Mutating a minibinder against Cmr5

The target is the CRISPR type III-B/RAMP module-associated protein Cmr5, from Cyanophyceae.

Target sequence: MTVQVFDPRALAEPVYDTLSKLRQEYDKALANNIINKEQRDSHLKEQKNQAVELYTYLATWGLMRLKAEELALNKKNLNSNSSIKERVETSQYGKLEVVREFFECLKKLIPDSENKLELRNLSKMDVDEYLGIMGLGLAIAQEFSFWATAIYYDIKGDE

Starting binder: SKREFIRRAIRYLDSVRQAVRSMGEEDIRFFQRPFDPIANVAAPEAPEARDTVEELKRMMASGDRDLQREAIRRLMEIFRRVLQ

In silico complex, binder last:
Amino acid sequence: MTVQVFDPRALAEPVYDTLSKLRQEYDKALANNIINKEQRDSHLKEQKNQAVELYTYLATWGLMRLKAEELALNKKNLNSNSSIKERVETSQYGKLEVVREFFECLKKLIPDSENKLELRNLSKMDVDEYLGIMGLGLAIAQEFSFWATAIYYDIKGDE
Amino acid sequence: SKREFIRRAIRYLDSVRQAVRSMGEEDIRFFQRPFDPIANVAAPEAPEARDTVEELKRMMASGDRDLQREAIRRLMEIFRRVLQ
């Protein structure tokens, strides 16, 4: 992939908006006493840790393994319509949210994206196309790490 | 990681600083949004700069391109100090 995807404005806005909204939902839940501070902080820590790990995960294991991880993390079949209380009580759901948003950001950058990023289609994909999409994914993962550091500045991550 | 964030933030801020006077209104409003989150990272690393960071946020929100450029320059300077 030789497209100039390193324009910070082309990647920055989608990733920043995505992570901001993801965090804000739980900040509002705390403000409305739906969850407590410990629950909010623990959940946001999962989000932060996943976002900062995305690049290393992709560079090490690739998109197929990350997609498989997305499926494995979805243990209770939760989604954004599930109650916030159930979401914070489900271990690793904060990580699932970040992986889901990563794939949504990636879909926006590839043509005919609707089914390409499903596990079966990644396994059958032309190798040159797969490597190009991997390059885009790595650029997005770098954006996730950068914006997560800023957006979750007040949340202790691992290490 | 924090140091890598700061290095990247300096590069990002410098690119915005160089373009801020010529940016269209839509572009500058976009960059306004992430300025505060980036600046929030500086306050824990340089606690003596906390009041300054709040002033830079106000300068960035002012809509005055010269003040915005100066806020960016001063935030870069804070980050450079942290790297030393």

All structures and effects on binding described here are computed rather than measured, and they may be mistaken.

Q: The starting binder is our first reference. What does the mutation F30A, in its second helix, do?

A: It is predicted to weaken binding. The binder's Phe30 rests against the target's Ala12 and Glu13, and with alanine there, the binder can no longer be placed with confidence. A methyl group is probably too short to cover that surface. The reference stays.

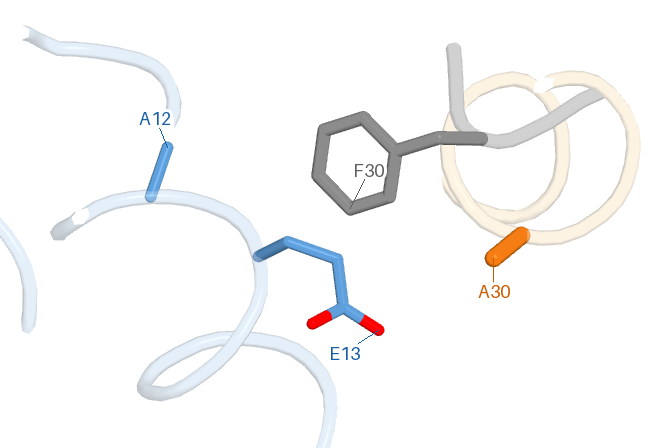
F30A near the target's Ala12 and Glu13, with the old side chain in gray, the new one in orange and target residues in blue. The close-ups each come from a single predicted structure, whose polar contacts are dashed; the discussion ignores those that don't recur across predictions.

Q: In the first helix, what comes of F5L?

A: A large predicted loss. The binder's Phe5 lies against the target's Phe146, Thr149 and Ala150, while the leucine variant has no reliable bound structure. Leucine is also hydrophobic, so the patch seems to need something more, perhaps the breadth of a flat aromatic ring. Phe5 is kept.

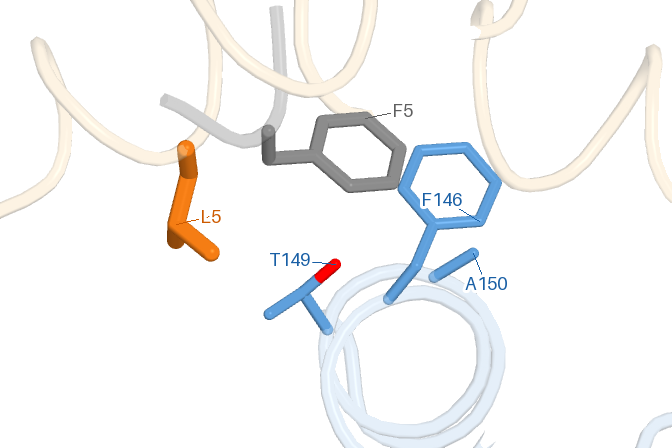
F5L beside the target's Phe146, Thr149 and Ala150.

Q: Back at position 30, how does F30K fare?

A: It brings a predicted gain and becomes the reference. Lys30 gives up the target's Ala12 but stays against Glu13, where a positive charge plausibly suits the acidic side chain. Elsewhere, the binder's Tyr12, Ser15 and Phe31 pick up the target's Ala12, Pro8 and Glu13, respectively, while a backbone hydrogen bond from binder Arg33 to target Tyr16 disappears. The benefit may therefore be spread over several positions.

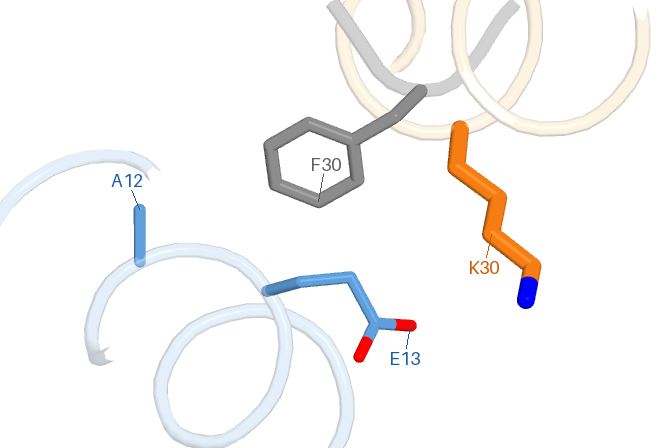
F30K with the target's Ala12 and Glu13.

Q: With Lys30 in place, what happens when P37N replaces a proline in the second helix?

A: The predicted gain is large. In the reference, Pro37 touches only the target's Ala150. Asn37 keeps that contact, adds packing against Tyr16 and Ile151, and hydrogen-bonds to Tyr16. Proline's side chain cannot make such a bond, so a small polar group likely fits better. Some contacts go: binder Phe31 leaves target Glu13, binder Val41 leaves Thr149, and binder Arg33 loses its salt bridge to Asp17. The reference is now F30K+P37N.

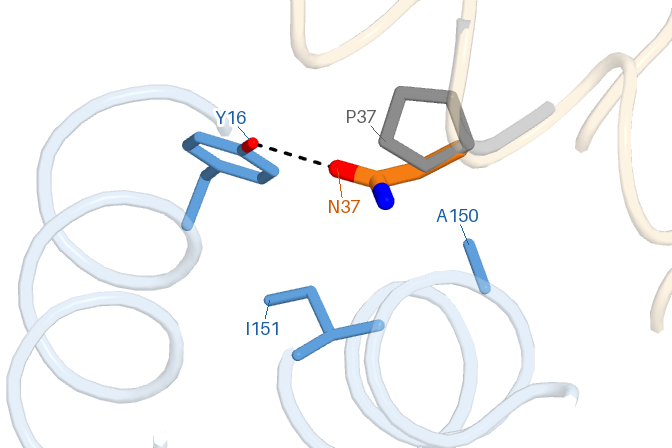
P37N among the target's Tyr16, Ala150 and Ile151.

Q: Another proline sits one turn earlier. What about P34I?

A: This mutation is predicted to weaken binding. Isoleucine meets the target's Tyr16 and Trp147 just as proline does, but the binder shifts. Its Lys30 gains a salt bridge to target Asp17, while its Arg33 loses a hydrogen bond to Ser20, and its Asn37 and Ile38 part from the target's Ile151 and Phe146, respectively. The bulkier, branched side chain may push its neighbors out of place. Pro34 stays.

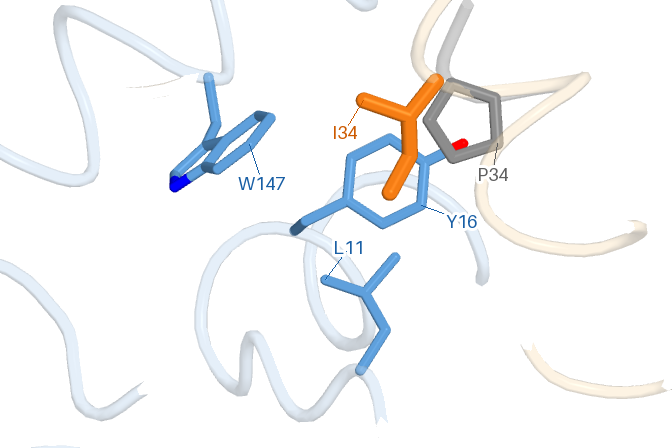
P34I with the target's Leu11, Tyr16 and Trp147.

Q: Suppose N37R puts a long, positive side chain in the second helix. What follows?

A: A predicted loss, so Asn37 is retained. Arginine still lies against the target's Tyr16, Ala150 and Ile151, but the hydrogen bond to Tyr16 is gone, as is the one from binder Arg33 to target Ser20. This suggests that a well-placed polar group matters here in addition to packing.

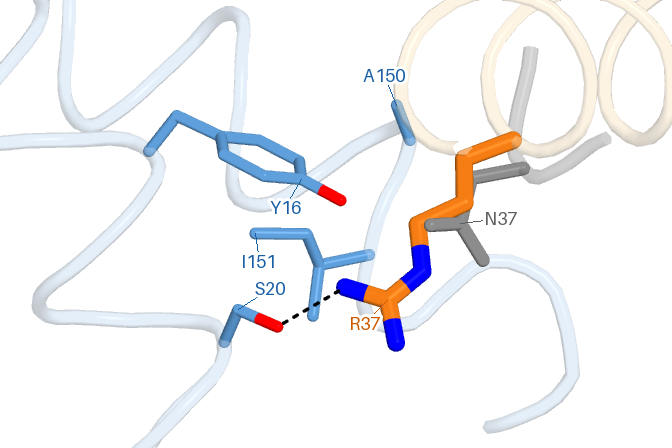
N37R near the target's Tyr16, Ser20, Ala150 and Ile151.

Q: A19L enlarges a side chain in the first helix. How does the design respond?

A: Predicted binding is about the same. The binder's Ala19 only grazes the target's Arg9, and leucine finds no lasting partner, so the extra hydrophobic surface apparently goes unused. The reference is unchanged.

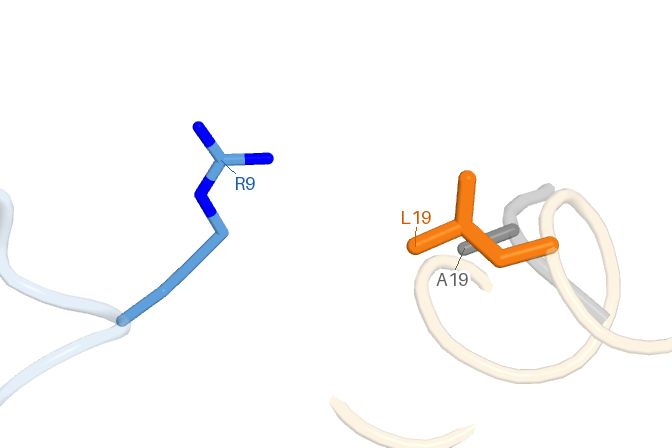
A19L and the target's Arg9.

Q: What is the effect of R8S, which takes a charge off the first helix?

A: Little change is predicted. The binder's Arg8 forms a salt bridge with the target's Glu143 and leans on Phe146, and serine keeps only the Phe146 contact. Salt bridges near solvent often contribute little, because water also satisfies the separate charges, and that may apply here. The reference keeps Arg8.

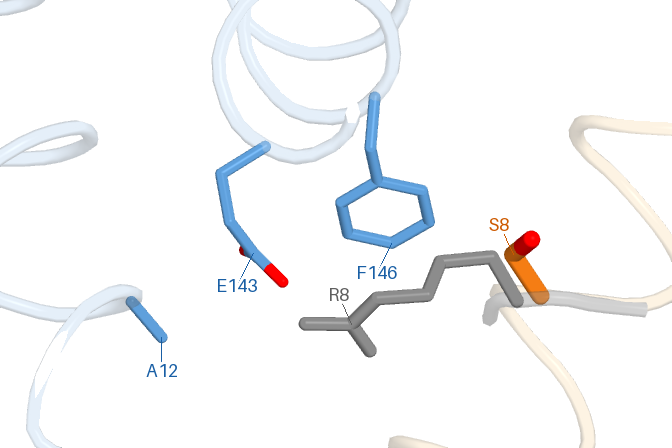
R8S with the target's Ala12, Glu143 and Phe146.

Q: And one residue along, A9D?

A: It is predicted to weaken binding greatly and is dropped. The binder's Ala9 sits against the ring of the target's Phe146, and the aspartate variant yields no trustworthy arrangement of the complex. A likely reason is that a larger, charged group is costly to bury against a hydrophobic ring, although this step cannot separate size from charge.

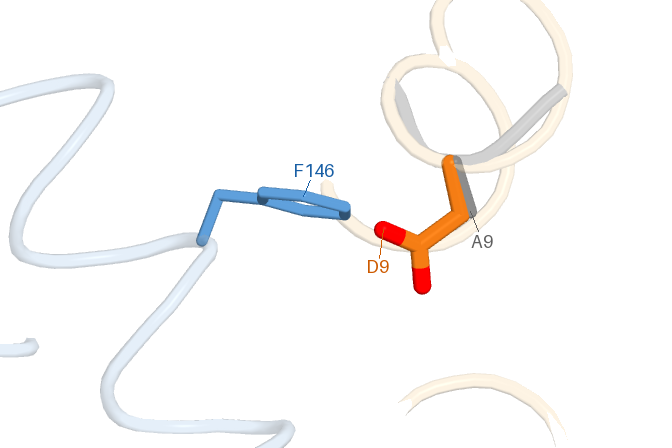
A9D laid onto the earlier design's pose, beside the target's Phe146.

Q: V16S makes a first-helix residue polar. Where does that leave us?

A: About level in predicted binding, and with the same reference. Neither valine nor serine at binder position 16 holds a steady contact with the target, so the interface probably has little to register.

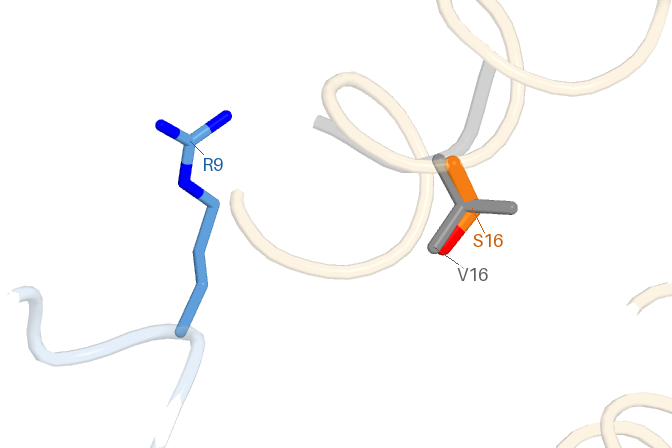
V16S and the target's Arg9.

Q: What does F5L do now that the binder carries F30K+P37N?

A: Once more, the predicted loss is large. With the ring of Phe5 taken off the target's Phe146, Thr149 and Ala150, the binder's placement becomes uncertain. The improvements in the second helix do not appear to make up for it, and Phe5 remains.

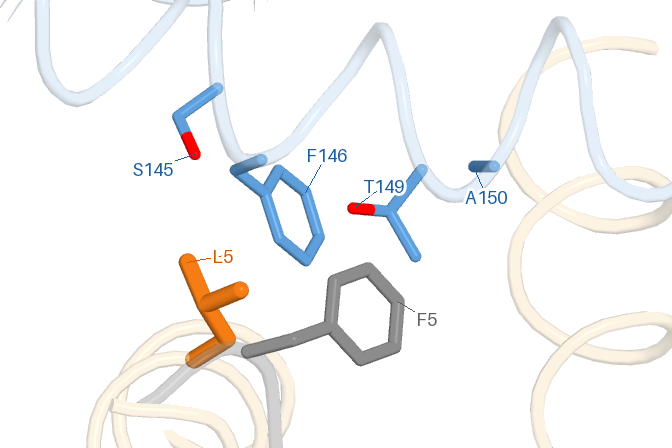
F5L near the target's Ser145, Phe146, Thr149 and Ala150.

Q: Farther along the second helix, how does P44R turn out?

A: It is predicted to strengthen binding. Pro44 has no regular contact with the target, whereas arginine reaches the backbone of the target's Tyr153 and makes a hydrogen bond. It also comes close to the target's Lys48, a like charge, but the new bond seems to outweigh any repulsion. Removing a proline might help the helix as well. The reference becomes F30K+P37N+P44R.

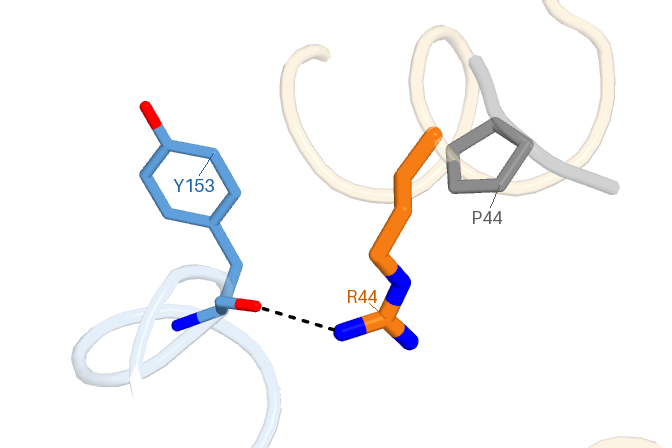
P44R beside the target's Tyr153.

Q: What if position 5 in the first helix takes an amide, as F5N?

A: A large loss is predicted, and the mutation is set aside. No dependable complex emerges for this variant. Asparagine is smaller and much more polar than phenylalanine, and presumably cannot replace its packing on the target's Phe146, Thr149 and Ala150.

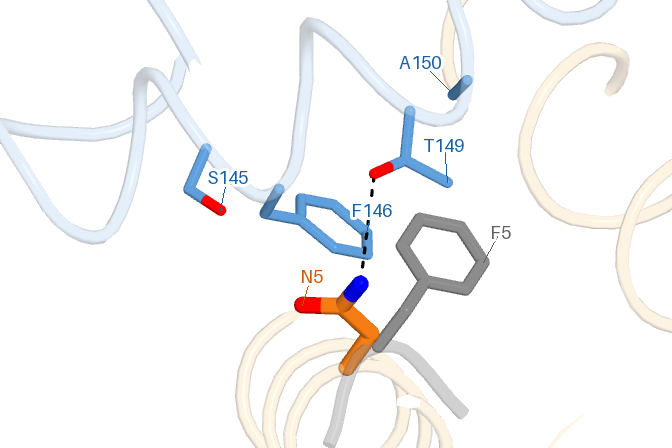
F5N with the target's Ser145, Phe146, Thr149 and Ala150.

Q: N37D turns a second-helix amide into an acid of nearly the same shape. What is the result?

A: A predicted gain, and Asp37 joins Lys30 and Arg44 in the reference. Aspartate keeps the hydrogen bond to the target's Tyr16 and the packing against Tyr16, Ala150 and Ile151, so its own contacts do not explain the difference. A carboxylate may accept a stronger hydrogen bond, and a new contact between binder Arg33 and target Gln24 may also help.

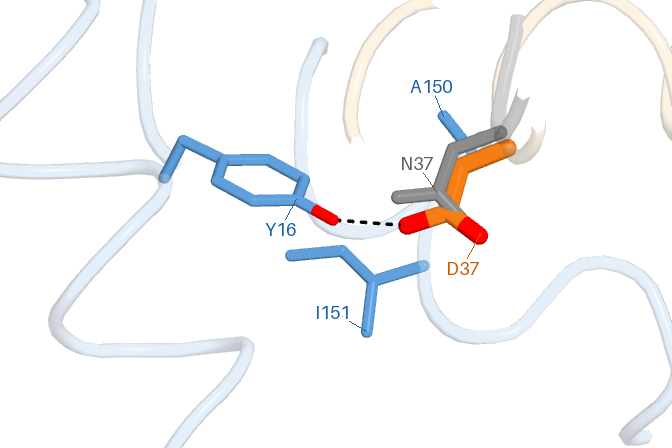
N37D among the target's Tyr16, Ala150 and Ile151.

Q: K30F restores the starting residue at that second-helix position. How does it compare in this setting?

A: The reversal is predicted to weaken binding. By now the binder's Lys30 forms a salt bridge with the target's Glu13, and phenylalanine exchanges it for packing against Glu13 and Tyr16. Binder Arg33 also leaves target Gln24 and hydrogen-bonds to Ser20. Together with F30A and F30K, this suggests that reaching Glu13 is useful and that doing so with a positive charge is better. Lys30 stays.

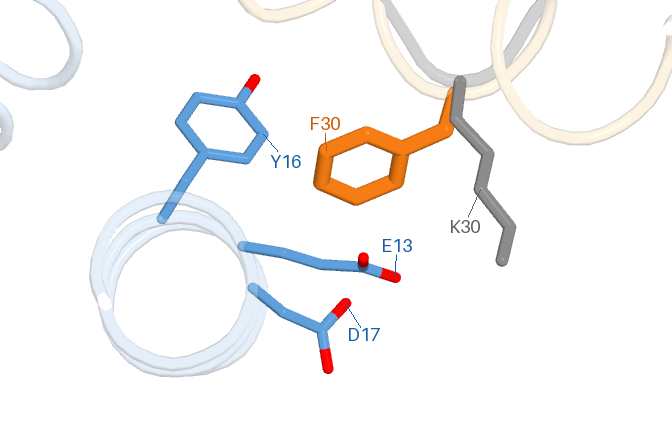
K30F near the target's Glu13, Tyr16 and Asp17.

Q: What does reversing a charge in the first helix, with R17E, bring?

A: No appreciable predicted change. Neither side chain at binder position 17 engages the target consistently, which probably explains the tolerance. Binder Arg33 loses its packing against target Gln24 at no evident cost, so that contact may be a minor one. The reference stands.

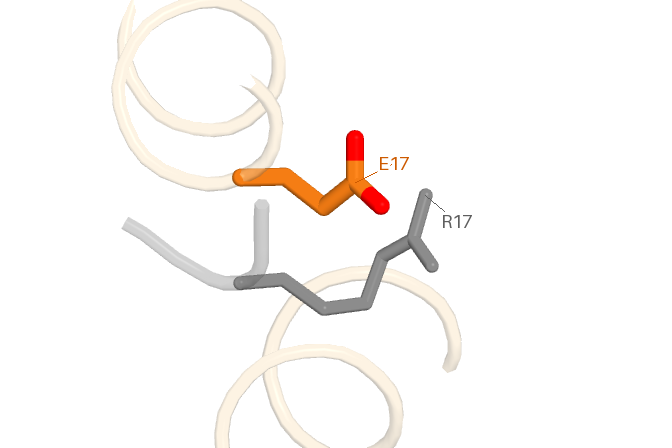
R17E, with no target residue close enough to be drawn.

Q: F5G removes a first-helix side chain altogether. What do we get?

A: Binding is predicted to weaken sharply. Where Phe5 covers the target's Phe146, Thr149 and Ala150, glycine only brushes Phe146, and its flexibility may also loosen the helix. As with leucine and asparagine, the missing ring is the simplest explanation. The reference keeps Phe5.

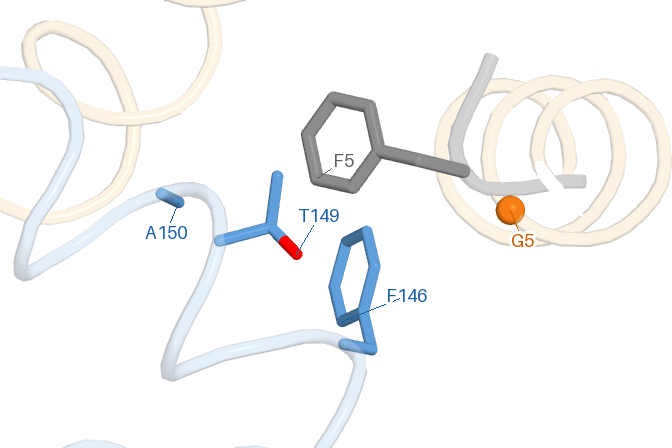
F5G beside the target's Phe146, Thr149 and Ala150.

The best design overall is F30K+P37D+P44R, a large predicted gain over the start, with a confidently modelled interface.

Final binder: SKREFIRRAIRYLDSVRQAVRSMGEEDIRKFQRPFDDIANVAAREAPEARDTVEELKRMMASGDRDLQREAIRRLMEIFRRVLQ

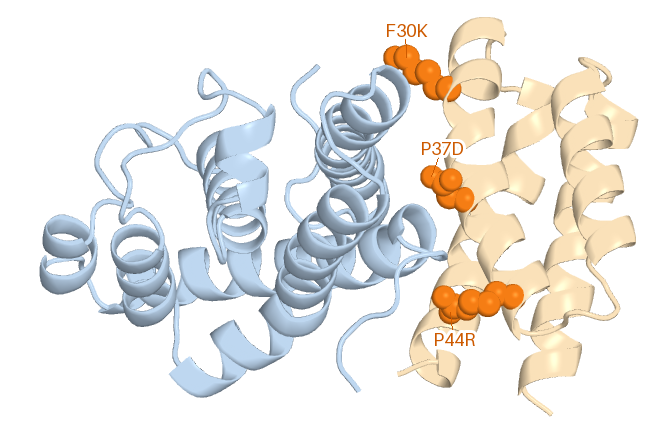
The whole final complex, with the target in pale blue, the binder in pale orange and the side chains changed by F30K+P37D+P44R as orange spheres.

Against Cmr5, the predictions favor a binder whose first helix fits closely around the target's Phe146. That means phenylalanine at binder position 5, also covering Thr149 and Ala150, and a small nonpolar residue such as alanine at position 9. The binder's Tyr12 and Ile38 rest on the neighboring Trp147, though no step tests them.

On the second helix, they favor a long, positive side chain at 30 for the target's Glu13, and a compact proline at 34 against Tyr16 and Trp147. Binder position 37 does best with a short hydrogen-bond partner for the target's Tyr16, aspartate ahead of asparagine, and position 44 benefits from an arginine that reaches the backbone of the target's Tyr153.

Binder positions 8, 16, 17 and 19 tolerate the mutations tried, without predicted benefit. The changes to avoid are alanine or phenylalanine at 30, isoleucine at 34, proline or arginine at 37 and, especially, an aspartate at 9 or the loss of the ring at 5.